Engineer: The target is a PilZ domain-containing protein from Uliginosibacterium: MLVQLMEVGDIPKDTGGAEKRSSARKRVHWRMLILLNAGEKKPGYVVDVSEGGMQLQSIHSFPTGSVLDVAVFVPDARKAGSYLPTRFQCKVAYQVLKGSEVVLGVAFVGAEDEALQRLRAAMNMS

The starting minibinder is: SLFSKEELYEVELFFNLQELYEEIVRRAGAEALGISKSEMEVMSKKEMEEKYEEFKKIYEALNQ

A model of the two together, with the target as the first chain:
């Protein structure tokens, strides 16, 4: 019996924190930029990251189902204080208002293997 | 990487411009700059380069 089996055998949508339900999530504060048409750019932060997605904090909302190009300034695990701007294609799964800002839960729907490797390396940083 | 060198430069330029904008507003107020944050979000690369140099001069003047 594996720990994963207990999660699967329970309730369809569990109440535990996101950390208990899915792959490890890391709280972060990485700069990001949502890239829109005609050169328009919407800045914000990545505040939570996992292998399958992120939470973005921004003053701009986007409808659930939107597919966004996101440039994330991923910390370089090999060079303290350095960042690797890394592109992800993300689908908005949900959004929540928090005061004057929005938290967007997004799932990766496009990323090169190198982007995912950078993400994993940065997630393993202490 | 998904970014070309040109795309990477433009992304970094935008963030540097935004950081400089916010610091000038903190020290001297928005009136010193004559544009809003939303106007910066739609600038071309060339416009951002020009504004970045303009903001650097204002920022250096504030430090004297």
């Amino acid at each position: 019996m594996l720990v994963q089996l207990m999660e699967v055998g329970d309730i369809p949508k569990d109440t535990g924190g996101a950390e208990k339900r899915s792959s490890a999530r890391k709280r972060v504060h990485w700069r990001m930029l949502i890239l829109l048409n005609a050169g328009e750019k919407k800045p914000g932060y990545v505040v939570d990251v996992s292998e399958g997605g992120m939470q973005l904090q921004s003053i701009h909302s986007f409808p659930t189902g939107s597919v966004l190009d996101v440039a994330v300034f991923v910390p370089d695990a090999r060079k303290a204080g350095s960042y690797l701007p890394t592109r992800f294609q993300c689908k908005v799964a949900y959004q929540v208002l928090k005061g004057s800002e929005v938290v967007l839960g997004v799932a990766f729907v496009g990323a090169e293997d190198e982007a995912l490797q950078r993400l994993r390396a940065a997630m393993n940083m202490s | 990487s998904l970014f070309s060198k040109e795309e990477l430069y433009e992304v970094e330029l935008f963030f540097n411009l935004q950081e400089l904008y916010e610091e000038i507003v903190r020290r001297a107020g928005a009136e010193a700059l004559g544009i809003s944050k939303s106007e910066m979000e739609v600038m071309s690369k060339k416009e951002m380069e020009e504004k970045y140099e303009e903001f650097k001069k204002i920022y250096e003047a504030l430090n004297q």

Analyst: Every structure and effect on binding here is computed, a model's judgment of the interface rather than a measurement.

Engineer: The first mutant changes binder leucine 2 to tyrosine in the opening loop, with valine 11 to alanine and glutamate 12 to tyrosine in helix 1. What happens?

Analyst: Predicted binding is reduced. Neither the start nor this mutant is placed reliably on the target, so contacts cannot explain the drop, and no single substitution can be blamed.

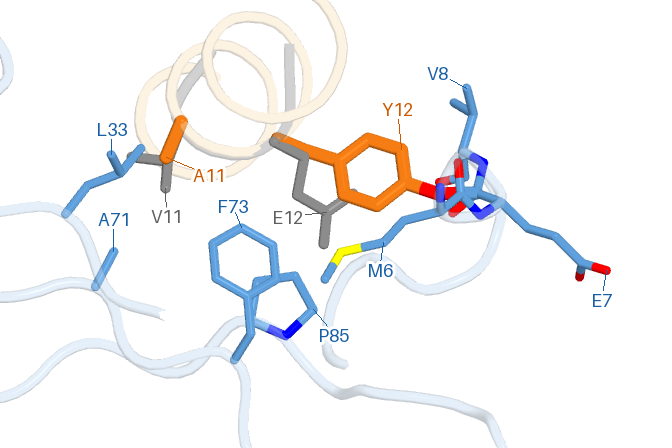
Binder glutamate 12 to tyrosine and valine 11 to alanine near target Leu33, Ala71, Phe73 and Pro85, with the old binder laid onto the new pose, old side chains gray, new ones orange and target residues blue. Only one of the repeated predictions is pictured each time, with dashes for its possible hydrogen bonds; the discussion ignores those that don't recur across predictions.

Engineer: What about glutamate 7 to asparagine, in helix 1?

Analyst: That is computed to be unfavorable. It removes a negative charge, but the docking remains too uncertain to say what that charge was doing.

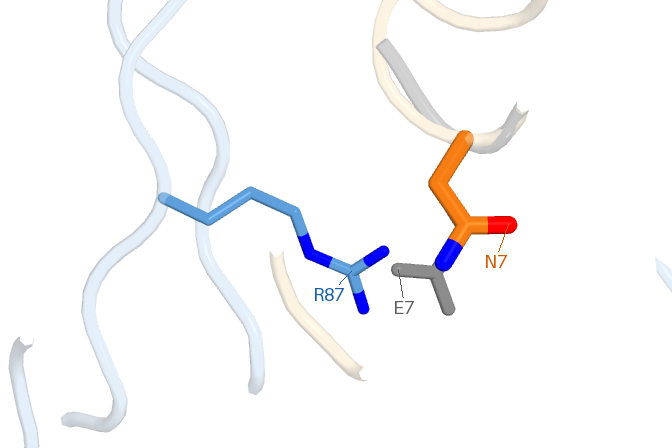
Binder glutamate 7 to asparagine beside target Arg87, with the old binder laid onto the new pose.

Engineer: And glutamate 19 to lysine, further along that helix?

Analyst: Predicted binding is essentially unchanged. With neither version settling into a dependable position, this charge reversal says little about what the site prefers.

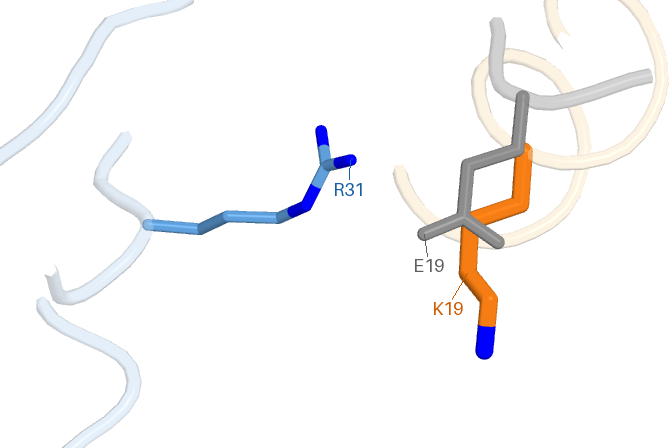
Binder glutamate 19 to lysine beside target Arg31.

Engineer: Back in the opening loop, how does phenylalanine 3 to tryptophan fare?

Analyst: Predicted binding stays about level. Phe3 had no trustworthy placement, whereas Trp3 rests against target Leu35, Ala71 and Arg87. That strand surface seems able to hold a large ring, but the start remains the best design so far.

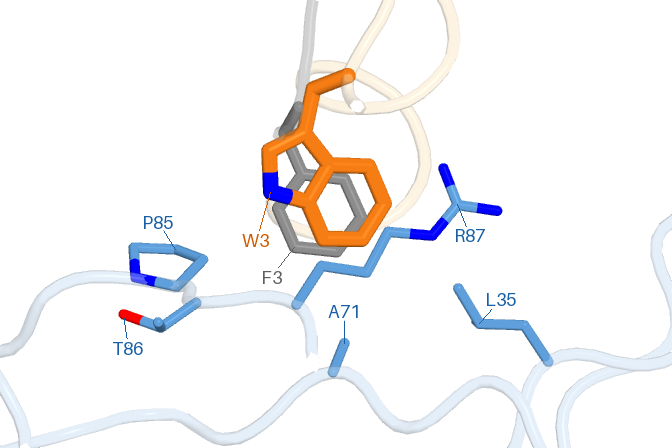
Binder phenylalanine 3 to tryptophan among target Leu35, Ala71, Pro85, Thr86 and Arg87.

Engineer: Suppose phenylalanine 3 goes to glutamate, with glutamate 10 to aspartate in helix 1 and glutamate 41 to aspartate in helix 2?

Analyst: The combination is computed to be unfavorable. An aromatic ring becomes a charge and two acidic side chains shorten, but without a reliable pose the cause stays open.

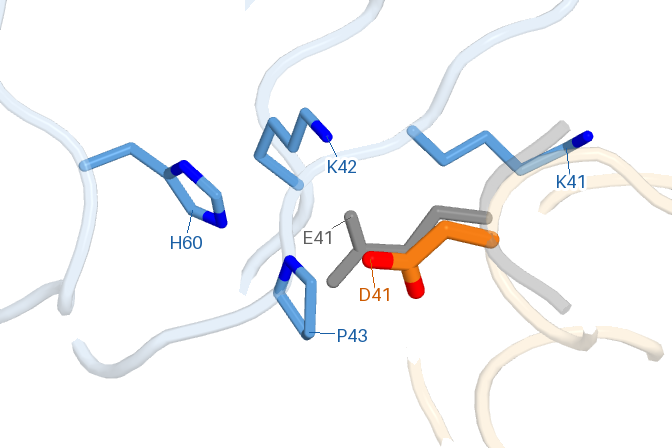
Binder glutamate 41 to aspartate near target Lys41, Lys42, Pro43 and His60.

Engineer: What of asparagine 16 to glutamine in helix 1, with leucine 33 to valine in the following loop?

Analyst: Predicted binding is improved, and this becomes the best design so far. The binder now takes a definite position, yet neither new residue touches the target consistently. The benefit may be indirect, for instance because glutamine suits a helix better than asparagine, though the two substitutions cannot be separated.

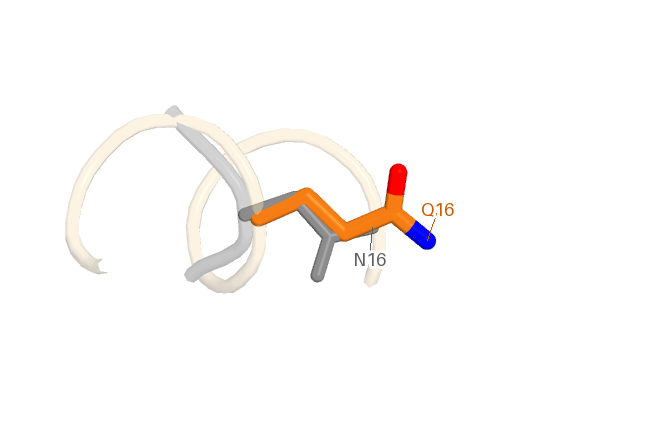
Binder asparagine 16 to glutamine, with no target residue close enough to draw.

Engineer: On that background, what does phenylalanine 3 to alanine do?

Analyst: It is computed to be unfavorable. Binder Phe3 lies against target Ala71, Pro85, Thr86 and Arg87, and with alanine the pose becomes uncertain again. A methyl group probably cannot cover that patch, which fits tryptophan being tolerated and the mutant containing Glu3 falling back.

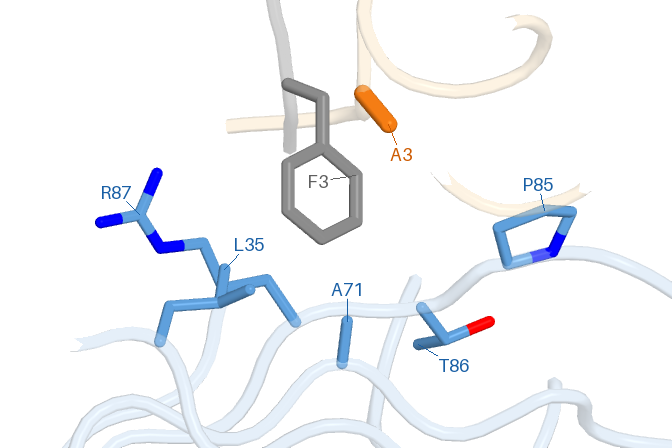
Binder phenylalanine 3 to alanine among target Leu35, Ala71, Pro85, Thr86 and Arg87.

Engineer: How about glutamate 19 to aspartate?

Analyst: Predicted binding is improved, so Asp19 is carried forward. Both acids form a salt bridge with target Arg31. Binder Glu22 loses its own bridge to that arginine, while binder Phe15 gains packing against target Met32, Leu33 and Pro43. The shorter side chain may let helix 1 settle more snugly, so the gain could come from packing rather than charge.

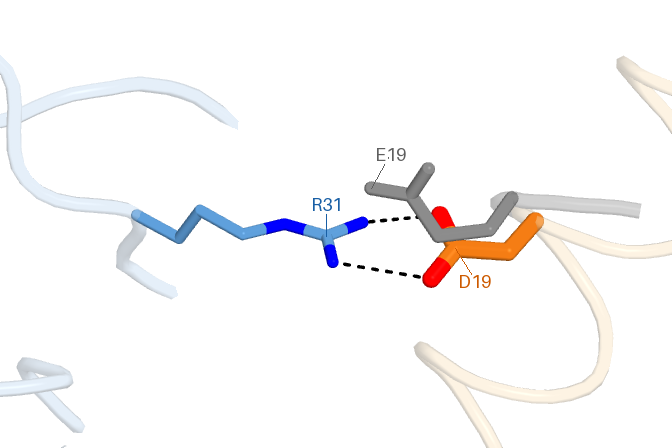
Binder glutamate 19 to aspartate beside target Arg31.

Engineer: What follows from valine 11 to threonine, phenylalanine 15 to tryptophan and glutamate 41 to arginine?

Analyst: Predicted binding is sharply reduced, and the binder no longer docks reliably. Binder Val11 had touched target Leu33, Ala71 and Phe73, and binder Phe15 a patch including target Arg31, Leu33 and Phe73. Binder Glu41 had a salt bridge to target Lys42 and a backbone hydrogen bond with target Lys41. A hydroxyl on a nonpolar surface, an oversized ring or a positive charge facing lysines could each be responsible.

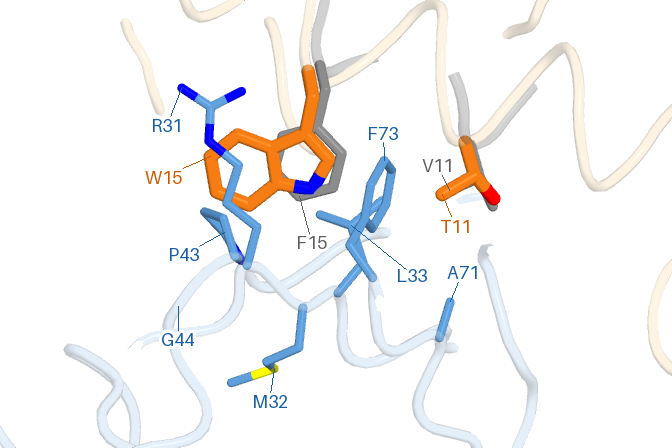
Binder phenylalanine 15 to tryptophan and valine 11 to threonine near target Arg31, Met32, Leu33, Pro43, Ala71 and Phe73.

Engineer: And methionine 43 to glycine, in the loop after helix 2?

Analyst: That is computed to be strongly unfavorable. The backbone hydrogen bond from binder Met43 to target Lys41 disappears. So does packing of binder Val11 on target Ala71, binder Phe15 on target Pro43 and binder Met48 on target Lys41. Glycine could still make a backbone bond, so the likelier cause is a loosened loop that unsettles the wider interface.

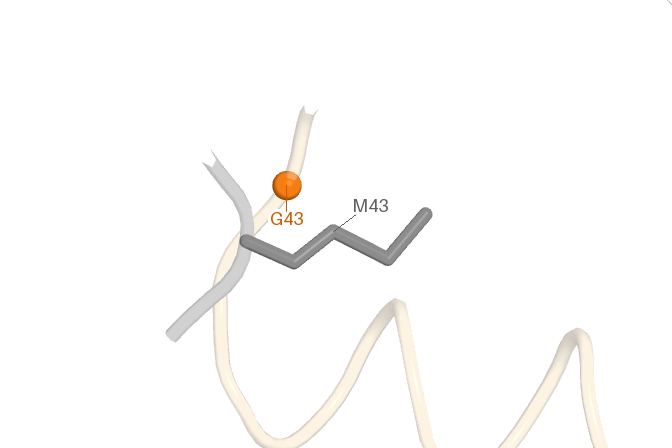
Binder methionine 43 to glycine, with no target residue close enough to draw.

Engineer: Take glutamine 18 to tyrosine in helix 1, with methionine 40 to glutamine and valine 42 to aspartate in helix 2.

Analyst: Predicted binding is about the same, and none is kept. Binder Gln18 only grazed target Arg31 and Pro43, while Tyr18 packs against that proline. Binder position 40 brushes target Lys41 either way, and Asp42 turns a glancing contact into a negative charge near target Glu40. Better packing and repulsion may cancel, or each may matter little.

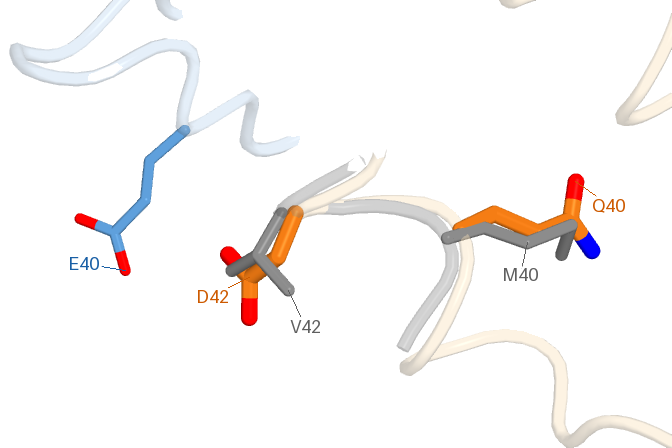
Binder valine 42 to aspartate and methionine 40 to glutamine near target Glu40.

Engineer: What about glutamate 12 to threonine, phenylalanine 15 to methionine and aspartate 19 to methionine, all in helix 1?

Analyst: Predicted binding is greatly improved, making this the best design so far. Binder Thr12 only skims target Phe73 and Pro85, as the glutamate did. Binder Met15 keeps target Arg31, Leu33 and Phe73 but gives up Met32 and Pro43. Binder Met19 packs against Arg31 in place of the salt bridge, which binder Glu22 regains.

Binder Val11 also trades target Ala71 and Phe73 for Leu35, binder Gln18 settles on target Pro43, and binder Met43 loses its hydrogen bond, suggesting that bond is dispensable. Flexible methionines may fit along the arginine's hydrocarbon stem while leaving its charge to Glu22, but the credit belongs to the set.

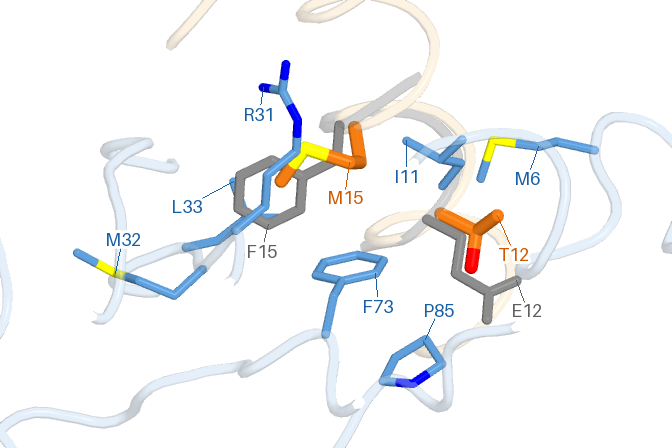
Binder phenylalanine 15 to methionine and glutamate 12 to threonine near target Arg31, Leu33, Phe73 and Pro85, with the old binder laid onto the new pose.

Engineer: In helix 3, how does methionine 48 to proline do?

Analyst: It is computed to be highly unfavorable. Binder Met48 made only light contact with target Lys41, and proline makes no lasting contact. The pose shifts, binder Glu41 loses its backbone bond and packing with target Lys41, and binder Val42 leaves target Glu40. Proline lacks the backbone hydrogen a helix uses, so it may distort the fold that presents those residues.

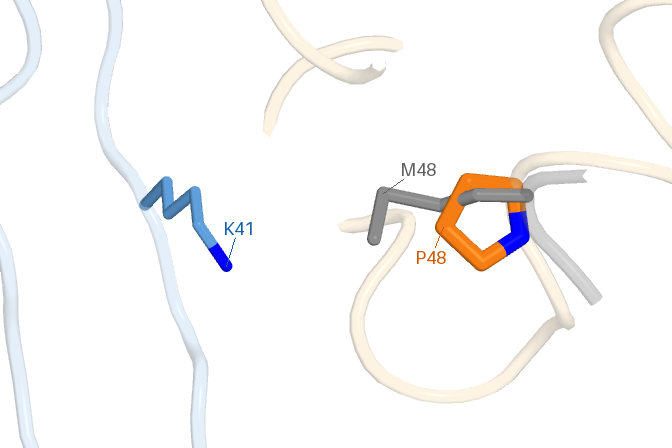
Binder methionine 48 to proline near target Lys41.

Engineer: And glutamine 18 to leucine?

Analyst: Predicted binding is improved, and Leu18 joins the best design so far. Both residues pack against target Pro43, though the pose shifts. A nonpolar, helix-friendly side chain plausibly suits the proline ring better than an amide. Tyrosine reached that ring too, but its accompanying substitutions obscure its effect.

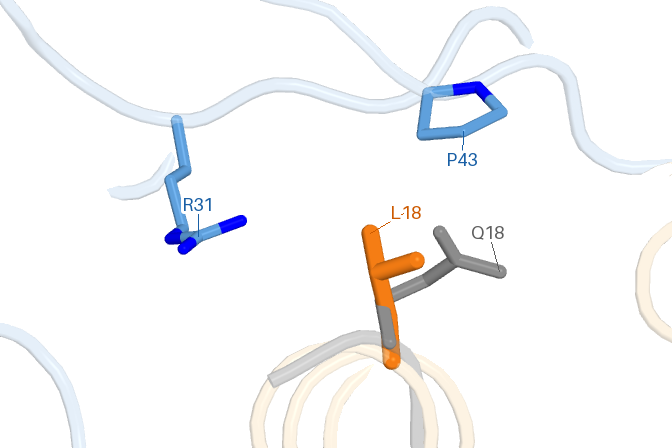
Binder glutamine 18 to leucine near target Arg31 and Pro43.

Engineer: What does glutamate 54 to lysine do in helix 3?

Analyst: Predicted binding is effectively unchanged, so Glu54 stays. Neither side chain has a persistent contact with the target, which probably explains why either charge is tolerated.

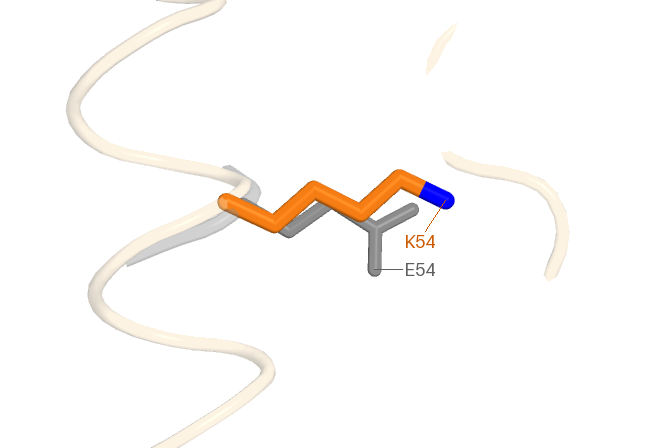
Binder glutamate 54 to lysine, with no target residue close enough to draw.

Engineer: And valine 42 to lysine, in helix 2?

Analyst: It is computed to be roughly neutral, and Val42 stays. Lysine packs against target Glu40 as valine does, without forming a salt bridge. The mutant containing Asp42 was also level, so charge here seems to matter little.

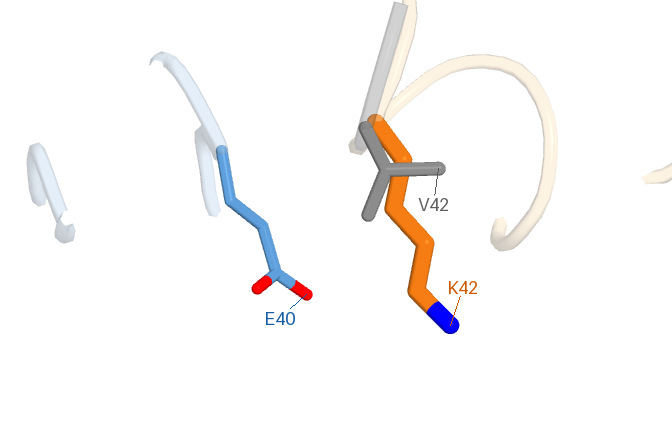
Binder valine 42 to lysine beside target Glu40.

Engineer: Which design comes out best overall?

Analyst: The one carrying Thr12, Met15, Gln16, Leu18, Met19 and Val33, with a confidently modelled interface and predicted binding far better than the start: SLFSKEELYEVTLFMQLLMLYEEIVRRAGAEAVGISKSEMEVMSKKEMEEKYEEFKKIYEALNQ

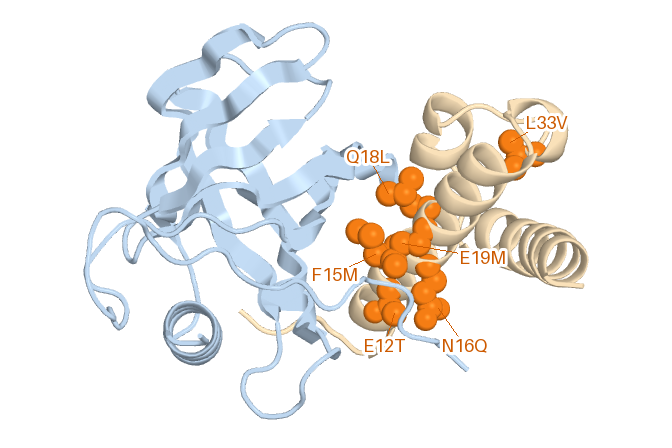
The whole final complex, with the target pale blue, the binder pale orange and side chains that differ from the start as orange spheres.

Engineer: So what does this target want from a binder?

Analyst: The predictions favor a largely nonpolar helix face laid across the target's strands. They favor an aromatic ring at binder position 3, against target Leu35, Ala71 and Pro85 through Arg87. Binder Val11, Phe14 and Met15 cover target Leu33 and its surroundings, Leu18 meets target Pro43, and Met19 reaches target Leu5, Met6 and Arg31. Binder Gln16 now hydrogen-bonds to the backbone of target Val3. Of these positions, 3 and 18 have the clearest support from single substitutions.

Around that face, the modelled interface pairs acids with the target's positive charges: binder Glu7 with Arg87, Glu22 with Arg31 and Glu41 with Lys42. The first pairing may explain why Asn7 fared worse. Binder Glu41 also bonds backbone to backbone with target Lys41.

The predictions argue against shrinking binder position 3, neutralizing position 7, and placing glycine at 43 or proline at 48, where the binder's own shape appears to be at stake. Combining Thr11, Trp15 and Arg41 is also disfavored, while adding positive charge at 42 or 54 brings no predicted gain.